# Antibody Fv design against bacterial ribosomal protein bS6

Target, small ribosomal subunit protein bS6: MKAYEVLYIVKPTLDDEAREAVLDSIKNIITEAKGEVGEIDVWGSRKLAYPIEKFRDGVYTLVNFKADVEFPKELDRRLKISEDVIRHVIVAQEEN

Starting Fv: VH: EVQLVQSGAEVKKPGSSVKVSCKASGGTSSIYIISWVRQAPGQGLEWMGGILVNIGEPNYAQKFQGRVTITADESTSTAYMELSSLRSEDTAVYYCARARVRRYSLEIYSWGQGTLVTVSS VL: NFMLTQPHSVSESPGKTVTISCTRSSGSIEEYSMYWYQQRPGSAPTTVIYRNDKRPSGVPDRFSGSIDSSSNSASLTISGLKTEDEADYYCQSADDDPFTGVFGGGTKLTVL

The predicted pose of the binder on its target:
């Protein structure tokens, strides 16, 4: 298994419960693929450099995880079709 | 261990612009910030702004809003800081610094060597 | 917005102990991690304390950090002072807005 980070941004209009549901969904996607969820860091609302879908703010969350090298494609696909995730990036933790 | 190498010293006239580069090598890929900090002669460190490199989102100190532009090119591992409408008080050493992204902190773990920018009237 | 206030200078003899203070003007110091940097003349800063009280690899254990909630301040303590410790020292912290960094005004340490 390889180490990854995902940073995703959700609509600022979500309440705490809806934001937690998005996080829980992402955790479930990882564990269903037999991945391991690591450290989670939920940021506060932050202004975006550019508006996304008319939003000028968003709530950022960083999730560390381990998974097979093929899994990040599936996570990327799932996040692209999410109604509540307005941006994301997945980075492999590669040495040197 | 990450090494940050900045572009060379520059001499500029008032009213012009300067663009300083900061190239990273080594270390582990991750989600990170490049922060820009300047130091005028005999003065302290002053945070100017930073960029979350992987998504290209900058944030600027209020003092520099409107004059500074921070960008990054992830494909070349290089960040840039451009300061416009230069004045003599902008004479300083400009540092880039690489930071881990954490809530409630800016955790700098590597500094560039600094770039002297001299603005002579 | 907040400010970090440091003394302009401190001095002490070799072998002695010095403490450099850093007071945060607003927001609880317990909520926001404090960082300390050493800068020798002509050099870039280097980290000597991170996350309030932790030392990076290679920093001598005579460097220590602490915070005090009642005064909303942090301290950098250097024991067994050496002439090589003569430098400028900066504290740095952040607030709720990610990517922000605020530096104290700096403290010149003279080892006499």
């Amino acid at each position: 298994m390889k180490a990854y980070e995902v940073l995703y941004i959700v609509k600022p209009t979500l309440d705490d419960e809806a934001r937690e549901a998005v996080l829980d969904s992402i955790k479930n996607i990882i564990t269903e693929a037999k991945g391991e969820v690591g450290e989670i860091d939920v940021w506060g609302s932050r202004k975006l450099a550019y508006p996304i879908e008319k939003f000028r703010d968003g709530v950022y969350t960083l999730v560390n995880f381990k998974a097979d090298v093929e899994f990040p494609k599936e996570l990327d696909r799932r996040l692209k079709i999410s109604e509540d995730v307005i941006r994301h990036v997945i980075v492999a933790q590669e040495e040197n | 261990e990450v090494q940050l190498v900045q572009s060379g010293a520059e001499v500029k006239k008032p009213g012009s612009s300067v663009k300083v580069s900061c190239k990273a090598s080594g270390g582990t890929s991750s989600i990170y910030i490049i922060s820009w900090v300047r130091q005028a002669p005999g003065q302290g460190l002053e945070w100017m702004g930073g960029i979350l490199v992987n998504i290209g989102e900058p944030n600027y100190a209020q003092k520099f809003q409107g004059r500074v532009t921070i960008t990054a090119d992830e494909s070349t591992s290089t960040a840039y800081m451009e300061l416009s409408s230069l004045r003599s008080e902008d004479t300083a050493v400009y540092y880039c610094a690489r930071a881990r992204v954490r809530r409630y902190s800016l955790e700098i773990y590597s500094w560039g060597q600094g770039t002297l920018v001299t603005v002579s009237s | 917005n907040f400010m970090l206030t440091q003394p302009h200078s401190v001095s002490e003899s070799p072998g002695k102990t010095v403490t450099i203070s850093c007071t945060r003007s607003s927001g609880s110091i317990e909520e926001y991690s404090m960082y300390w940097y050493q800068q020798r003349p002509g050099s870039a800063p280097t980290t000597v304390i991170y996350r309030n009280d932790k030392r990076p690899s290679g920093v001598p254990d005579r460097f220590s950090g602490s915070i005090d909630s009642s005064s909303n301040s942090a301290s950098l303590t250097i024991s067994g002072l050496k002439t090589e410790d003569e430098a400028d020292y900066y504290c740095q912290s952040a607030d709720d807005d990610p990517f922000t960094g605020v530096f104290g005004g700096g403290t010149k340490l003279t080892v006499l």

The site lay mostly on the target's β-strands, where L7, W43, Y60, V89 and V91 offered hydrophobic surface among the acidic E5, D41 and E94 and the basic R46 and R87. Numbering runs sequentially along each chain. All structures and effects described here are a structural model's predictions, plausible but untested by experiment.

## CDR-H1 and the accompanying loops

The binder with heavy-chain S29I and light-chain D97T was expected to bind far less avidly than the starting design. Heavy-chain S29 had rested against target E94, and light-chain D97 had formed a salt bridge with target R46. Threonine cannot supply that charge, but the variant had no reliable pose from which to trace the cause.

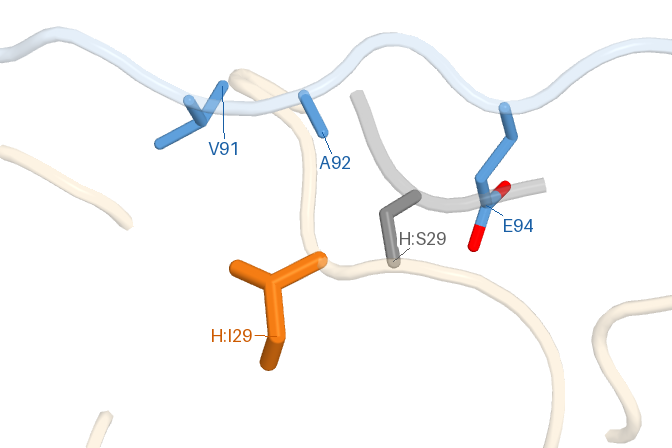
Heavy-chain S29I near target V91, A92 and E94, with the old side chain gray, the new one orange and target residues blue. Dashes in these pictures mark polar contacts in a single prediction; the text follows the consensus of the predictions, so the two can differ.

The heavy-chain T28N/S30Y, light-chain F99E variant, also built from the start, was predicted to be a much weaker binder. The heavy-chain residues had only grazed the target, whereas light-chain F99 had packed against target W43 and R46. Exchanging that ring for a carboxylate may have hurt, though the model could not place this variant with confidence.

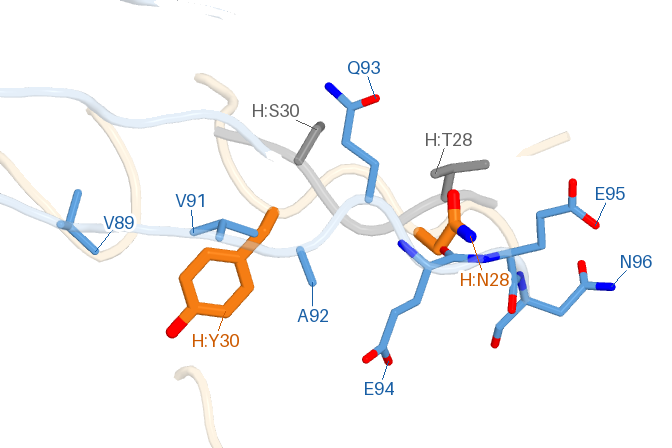
Heavy-chain T28N/S30Y, laid onto the earlier pose, near target V91 and E94.

Heavy-chain I31M/N54D engaged the target far less strongly in the model than the start did. Heavy-chain I31 had lain against target E5, L7 and V91, and heavy-chain N54 against target V89. No dependable pose emerged, but a flexible methionine and a charged aspartate plausibly suited this largely hydrophobic patch poorly.

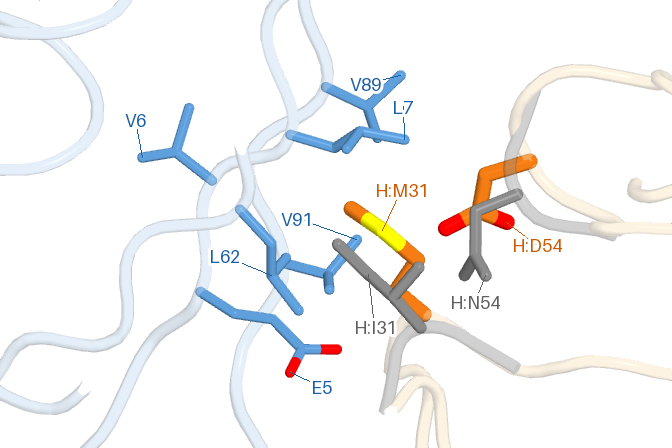
Heavy-chain I31M/N54D with target E5, L7, V89 and V91.

With heavy-chain S29H/E57W, the binder was expected to bind less avidly than the start. Histidine kept serine's contact with target E94. Tryptophan spread across target residues including I9, L48, Y50 and Y60, but gave up glutamate's salt bridge to target R87. The added packing apparently did not repay the lost charge pair.

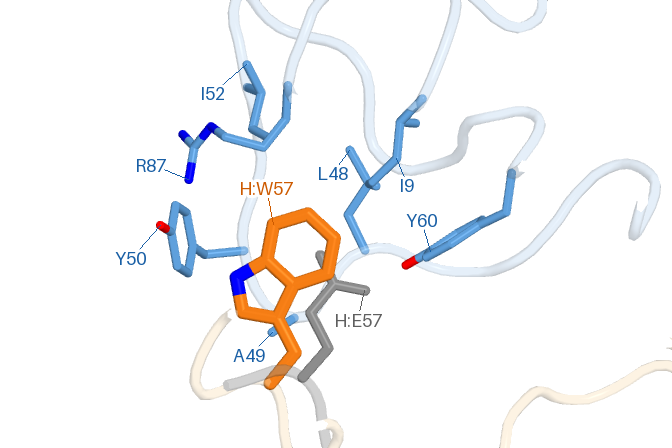
Heavy-chain E57W among target I9, L48, Y50, Y60 and R87.

The heavy-chain R30 and H102 variant, S30R/R102H, was predicted to be a stronger binder than the start and became the running best. Where serine had hardly reached the target, heavy-chain R30 formed a salt bridge with target E94, packed against V91 and hydrogen-bonded to E5 and the A92 backbone. Neighbouring heavy-chain T28 and S29 gained hydrogen bonds too. Heavy-chain position 102 only brushed target D41 before and after, so S30R seemed the likelier contributor, although it was not tested alone.

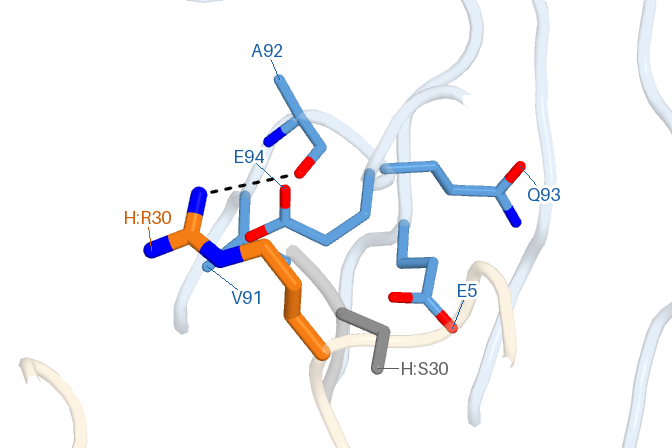
Heavy-chain S30R with target E5, V91, A92 and E94.

## The CDR3 loops at target W43

Heavy-chain R103K/Y104G with light-chain P98N engaged the target more strongly in the model than the running best did, and all three changes were kept. Heavy-chain Y104 had leaned on target G44; glycine instead made a main-chain hydrogen bond with target W43. Light-chain N98 bonded to the backbone of target S45, which proline, lacking a donor, could not do. Heavy-chain position 103 stayed marginal to target V42. Together the changes may have helped the loops reach the strand's backbone.

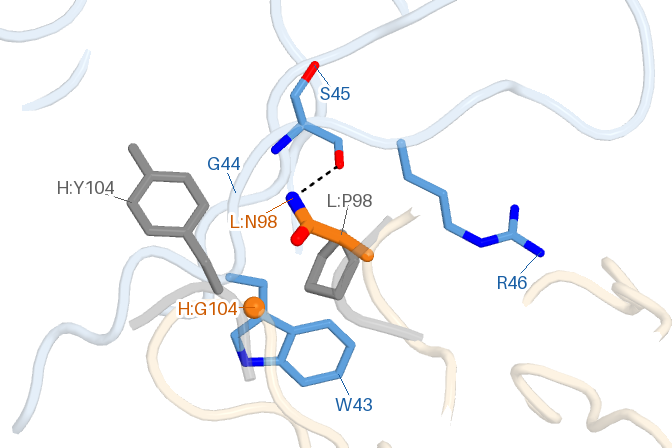
Light-chain P98N and heavy-chain Y104G along target W43, G44, S45 and R46.

## CDR-H2 near target R87

The binder with heavy-chain I55L was expected to bind more avidly than the running best, and replaced it. Isoleucine had packed against target R87; leucine reached target V89 as well, and heavy-chain H102 settled against target D41. This change came alone, and it suggested that moving a side chain's branch point can improve fit without adding size.

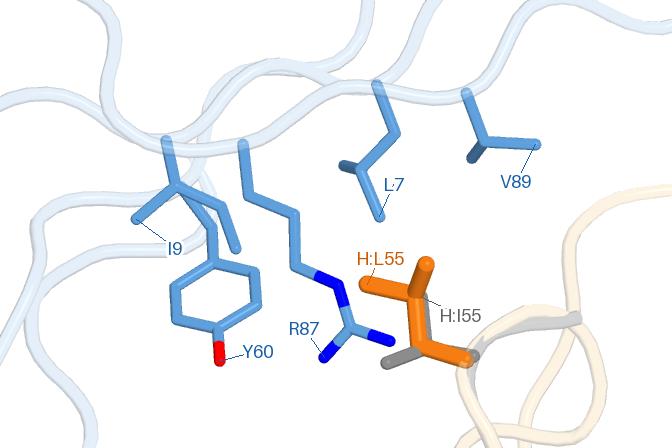
Heavy-chain I55L with target Y60, R87 and V89.

Built from that design, heavy-chain E57Q/N59W/V101F was predicted to be a far weaker binder. Glutamine lost the salt bridge to target R87 and the hydrogen bond to target Y60, turning to the backbone of target K47 and A49. Both new aromatic rings pressed against target R46. The pose shifted, and heavy-chain R30 switched its salt bridge from target E94 to E5. Lost charge, added bulk or both could have been responsible.

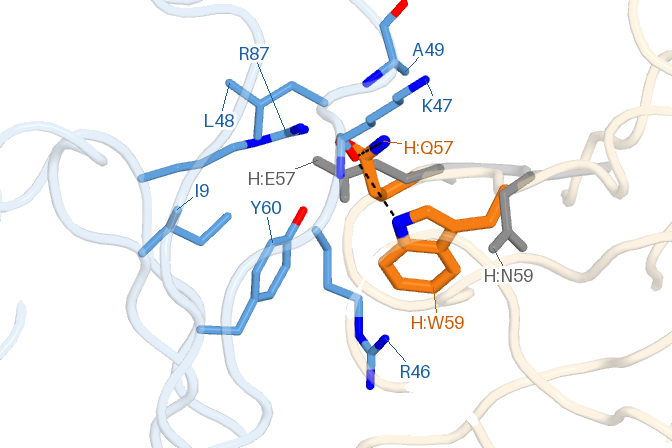
Heavy-chain E57Q/N59W with target R46, K47, A49, Y60 and R87.

## CDR-H1 at the target's acidic tail

Heavy-chain S29K with light-chain A94S engaged the target more strongly in the model than the running best did, and both were carried forward. Heavy-chain S29 had hydrogen-bonded to target E5; lysine instead held target E94 through a salt bridge and a main-chain hydrogen bond. Heavy-chain R30 moved from target E94 to E5 and Q93, so each basic residue had its own acidic partner, a plausible source of the gain. Light-chain position 94 made no lasting contact in either form.

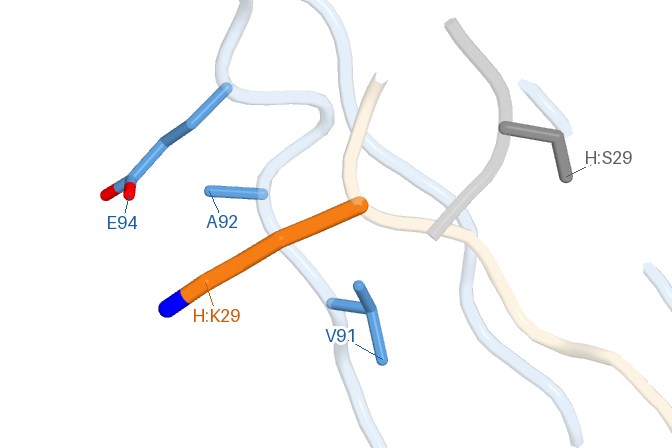
Heavy-chain S29K near target V91, A92 and E94, with the old binder laid onto the new pose.

With heavy-chain G27I/T28V and light-chain D96R, the binder was expected to bind less avidly than the running best. Valine lost threonine's packing against target E94 and E95, and heavy-chain K29 lost its bonds to E94. The β-branched hydrophobic pair may have drawn the loop off this polar tail. Light-chain position 96 remained peripheral.

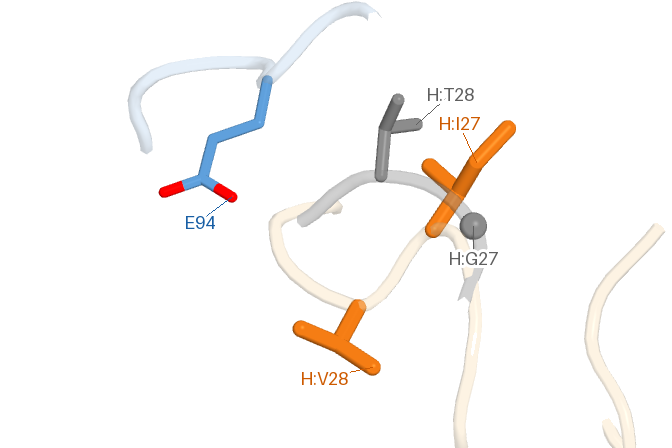
Heavy-chain G27I/T28V beside target E94, with the old binder laid onto the new pose.

## Around target W43, R46 and Y60

The heavy-chain R30E/K103Y, light-chain F99N variant was predicted to be neither clearly stronger nor weaker, and the running best stood. Glutamate gave up arginine's bonds to target E5 and Q93. Tyrosine added contacts with target E39, I40 and D41, while asparagine traded aromatic packing on target W43 and Y60 for hydrogen bonds to R46 and the W43 backbone. Gains and losses may have cancelled.

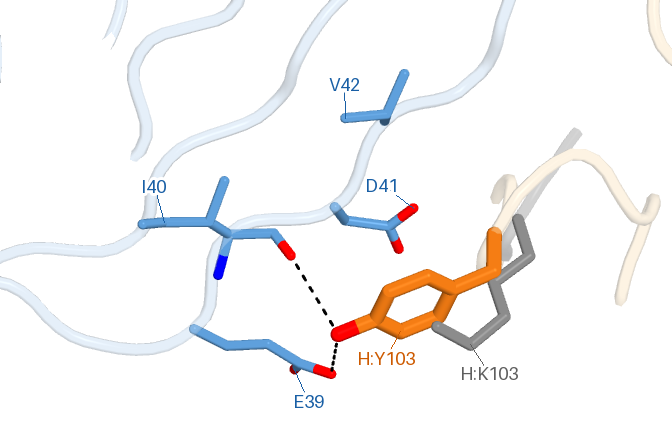
Heavy-chain K103Y with target E39, I40, D41 and V42.

Heavy-chain V101A with light-chain F99W engaged the target about as strongly in the model as the running best did, and was not kept. Alanine still met target W43, and tryptophan extended phenylalanine's contacts to target S45 and R46. Possibly offsetting this, heavy-chain K29 lost its salt bridge, and heavy-chain K103 and G104 lost backbone hydrogen bonds.

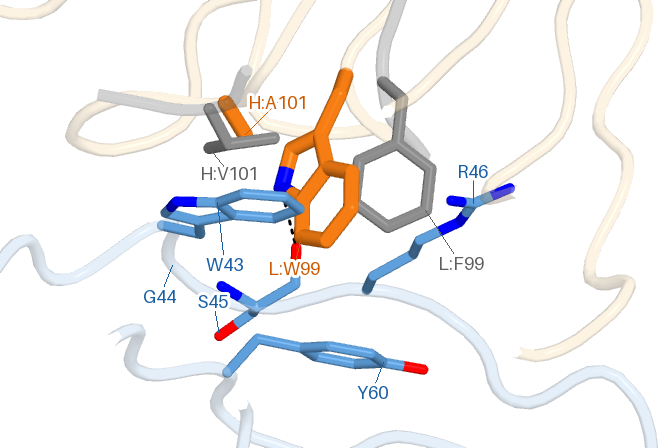
Light-chain F99W and heavy-chain V101A near target W43, R46 and Y60, with the old binder laid onto the new pose.

The binder with heavy-chain N54L/G104E was expected to bind less avidly than the running best. Leucine, though more hydrophobic, only skimmed target V89, where asparagine had packed. Glutamate lost glycine's backbone hydrogen bond to target R46, perhaps because a side chain there hindered close approach.

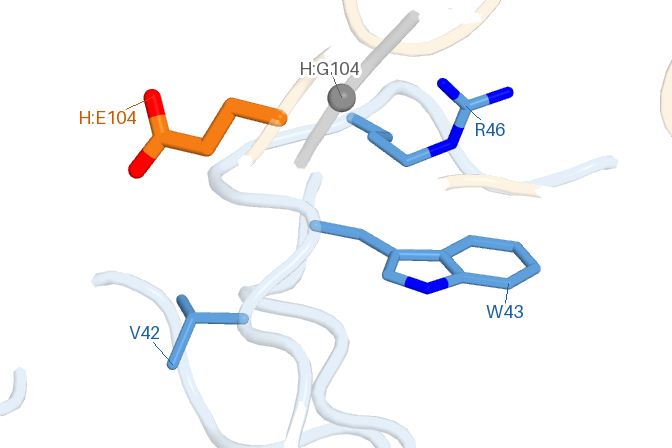
Heavy-chain G104E with target V42, W43 and R46.

Built from the running best, heavy-chain L52Y/V101Y was predicted to be much the weaker binder. Both tyrosines kept contact with target W43, the first adding target Y60 and the second target R46, while light-chain F99 came away from W43. Crowding was a possible cause, but the contacts, mostly gains, did not explain so large a drop.

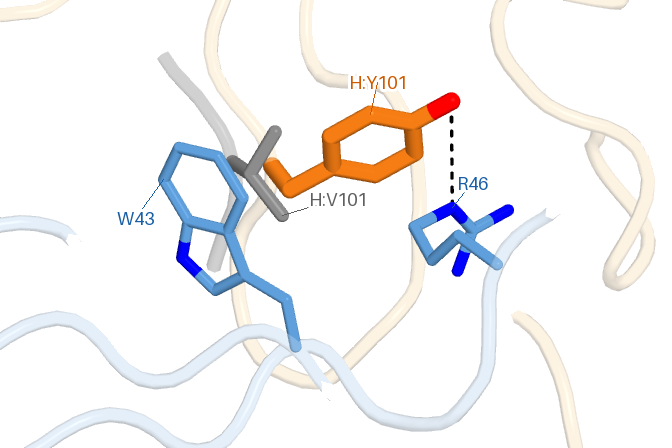
Heavy-chain V101Y with target W43 and R46.

Heavy-chain T28M/E57R with light-chain F99Y engaged the target less strongly in the model than the running best did. Arginine found a salt bridge with target D57 but put a positive charge beside target R87, glutamate's former partner, probably causing repulsion. Light-chain Y99 kept target W43 but lost Y60. Methionine retained threonine's packing and added a backbone hydrogen bond to target N96.

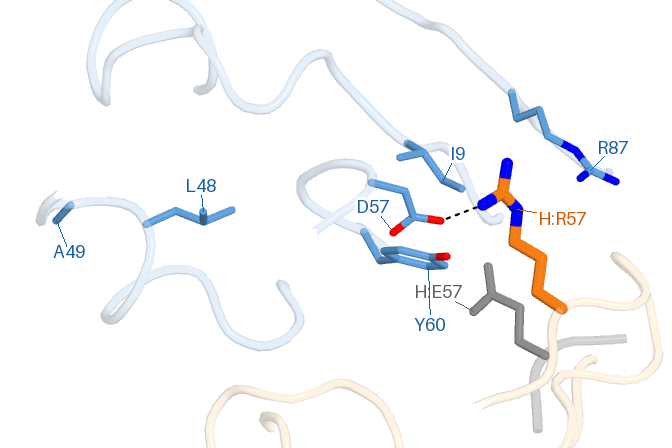
Heavy-chain E57R with target D57, Y60 and R87.

## The whole interface

The best design carried heavy-chain S29K/S30R/I55L/R102H/R103K/Y104G and light-chain A94S/P98N. It was predicted to bind far more strongly than the start, with a confidently modelled interface.

Final Fv: VH: EVQLVQSGAEVKKPGSSVKVSCKASGGTKRIYIISWVRQAPGQGLEWMGGILVNLGEPNYAQKFQGRVTITADESTSTAYMELSSLRSEDTAVYYCARARVHKGSLEIYSWGQGTLVTVSS VL: NFMLTQPHSVSESPGKTVTISCTRSSGSIEEYSMYWYQQRPGSAPTTVIYRNDKRPSGVPDRFSGSIDSSSNSASLTISGLKTEDEADYYCQSSDDDNFTGVFGGGTKLTVL

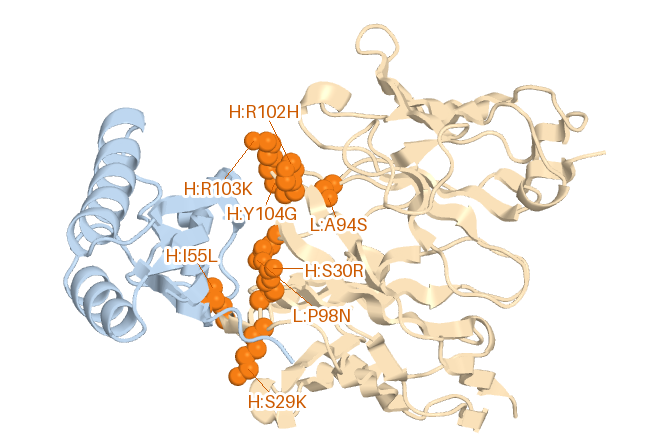
The final complex, with the target pale blue, the binder pale orange and side chains that differ from the start as orange spheres.

The predictions favored basic residues at heavy-chain 29 and 30, facing target E94 and E5, and glutamate at heavy-chain 57, facing target R87 and Y60. Every variant replacing that glutamate fared worse, though always with other changes present. Heavy-chain I31, N54 and L55 covered the patch of target L7, V89 and V91, with leucine preferred to isoleucine at 55.

Around target W43, they favored modest aliphatic side chains at heavy-chain 52 and 101, with heavy-chain G104 and light-chain N98 supplying hydrogen bonds along the strand. Phenylalanine served at light-chain 99, where tryptophan and asparagine were tolerated in combination. Judging from combined changes, the features to avoid were aromatic bulk at heavy-chain 101, positive charge beside target R87, and substitutions that loosened CDR-H1 from the acidic tail.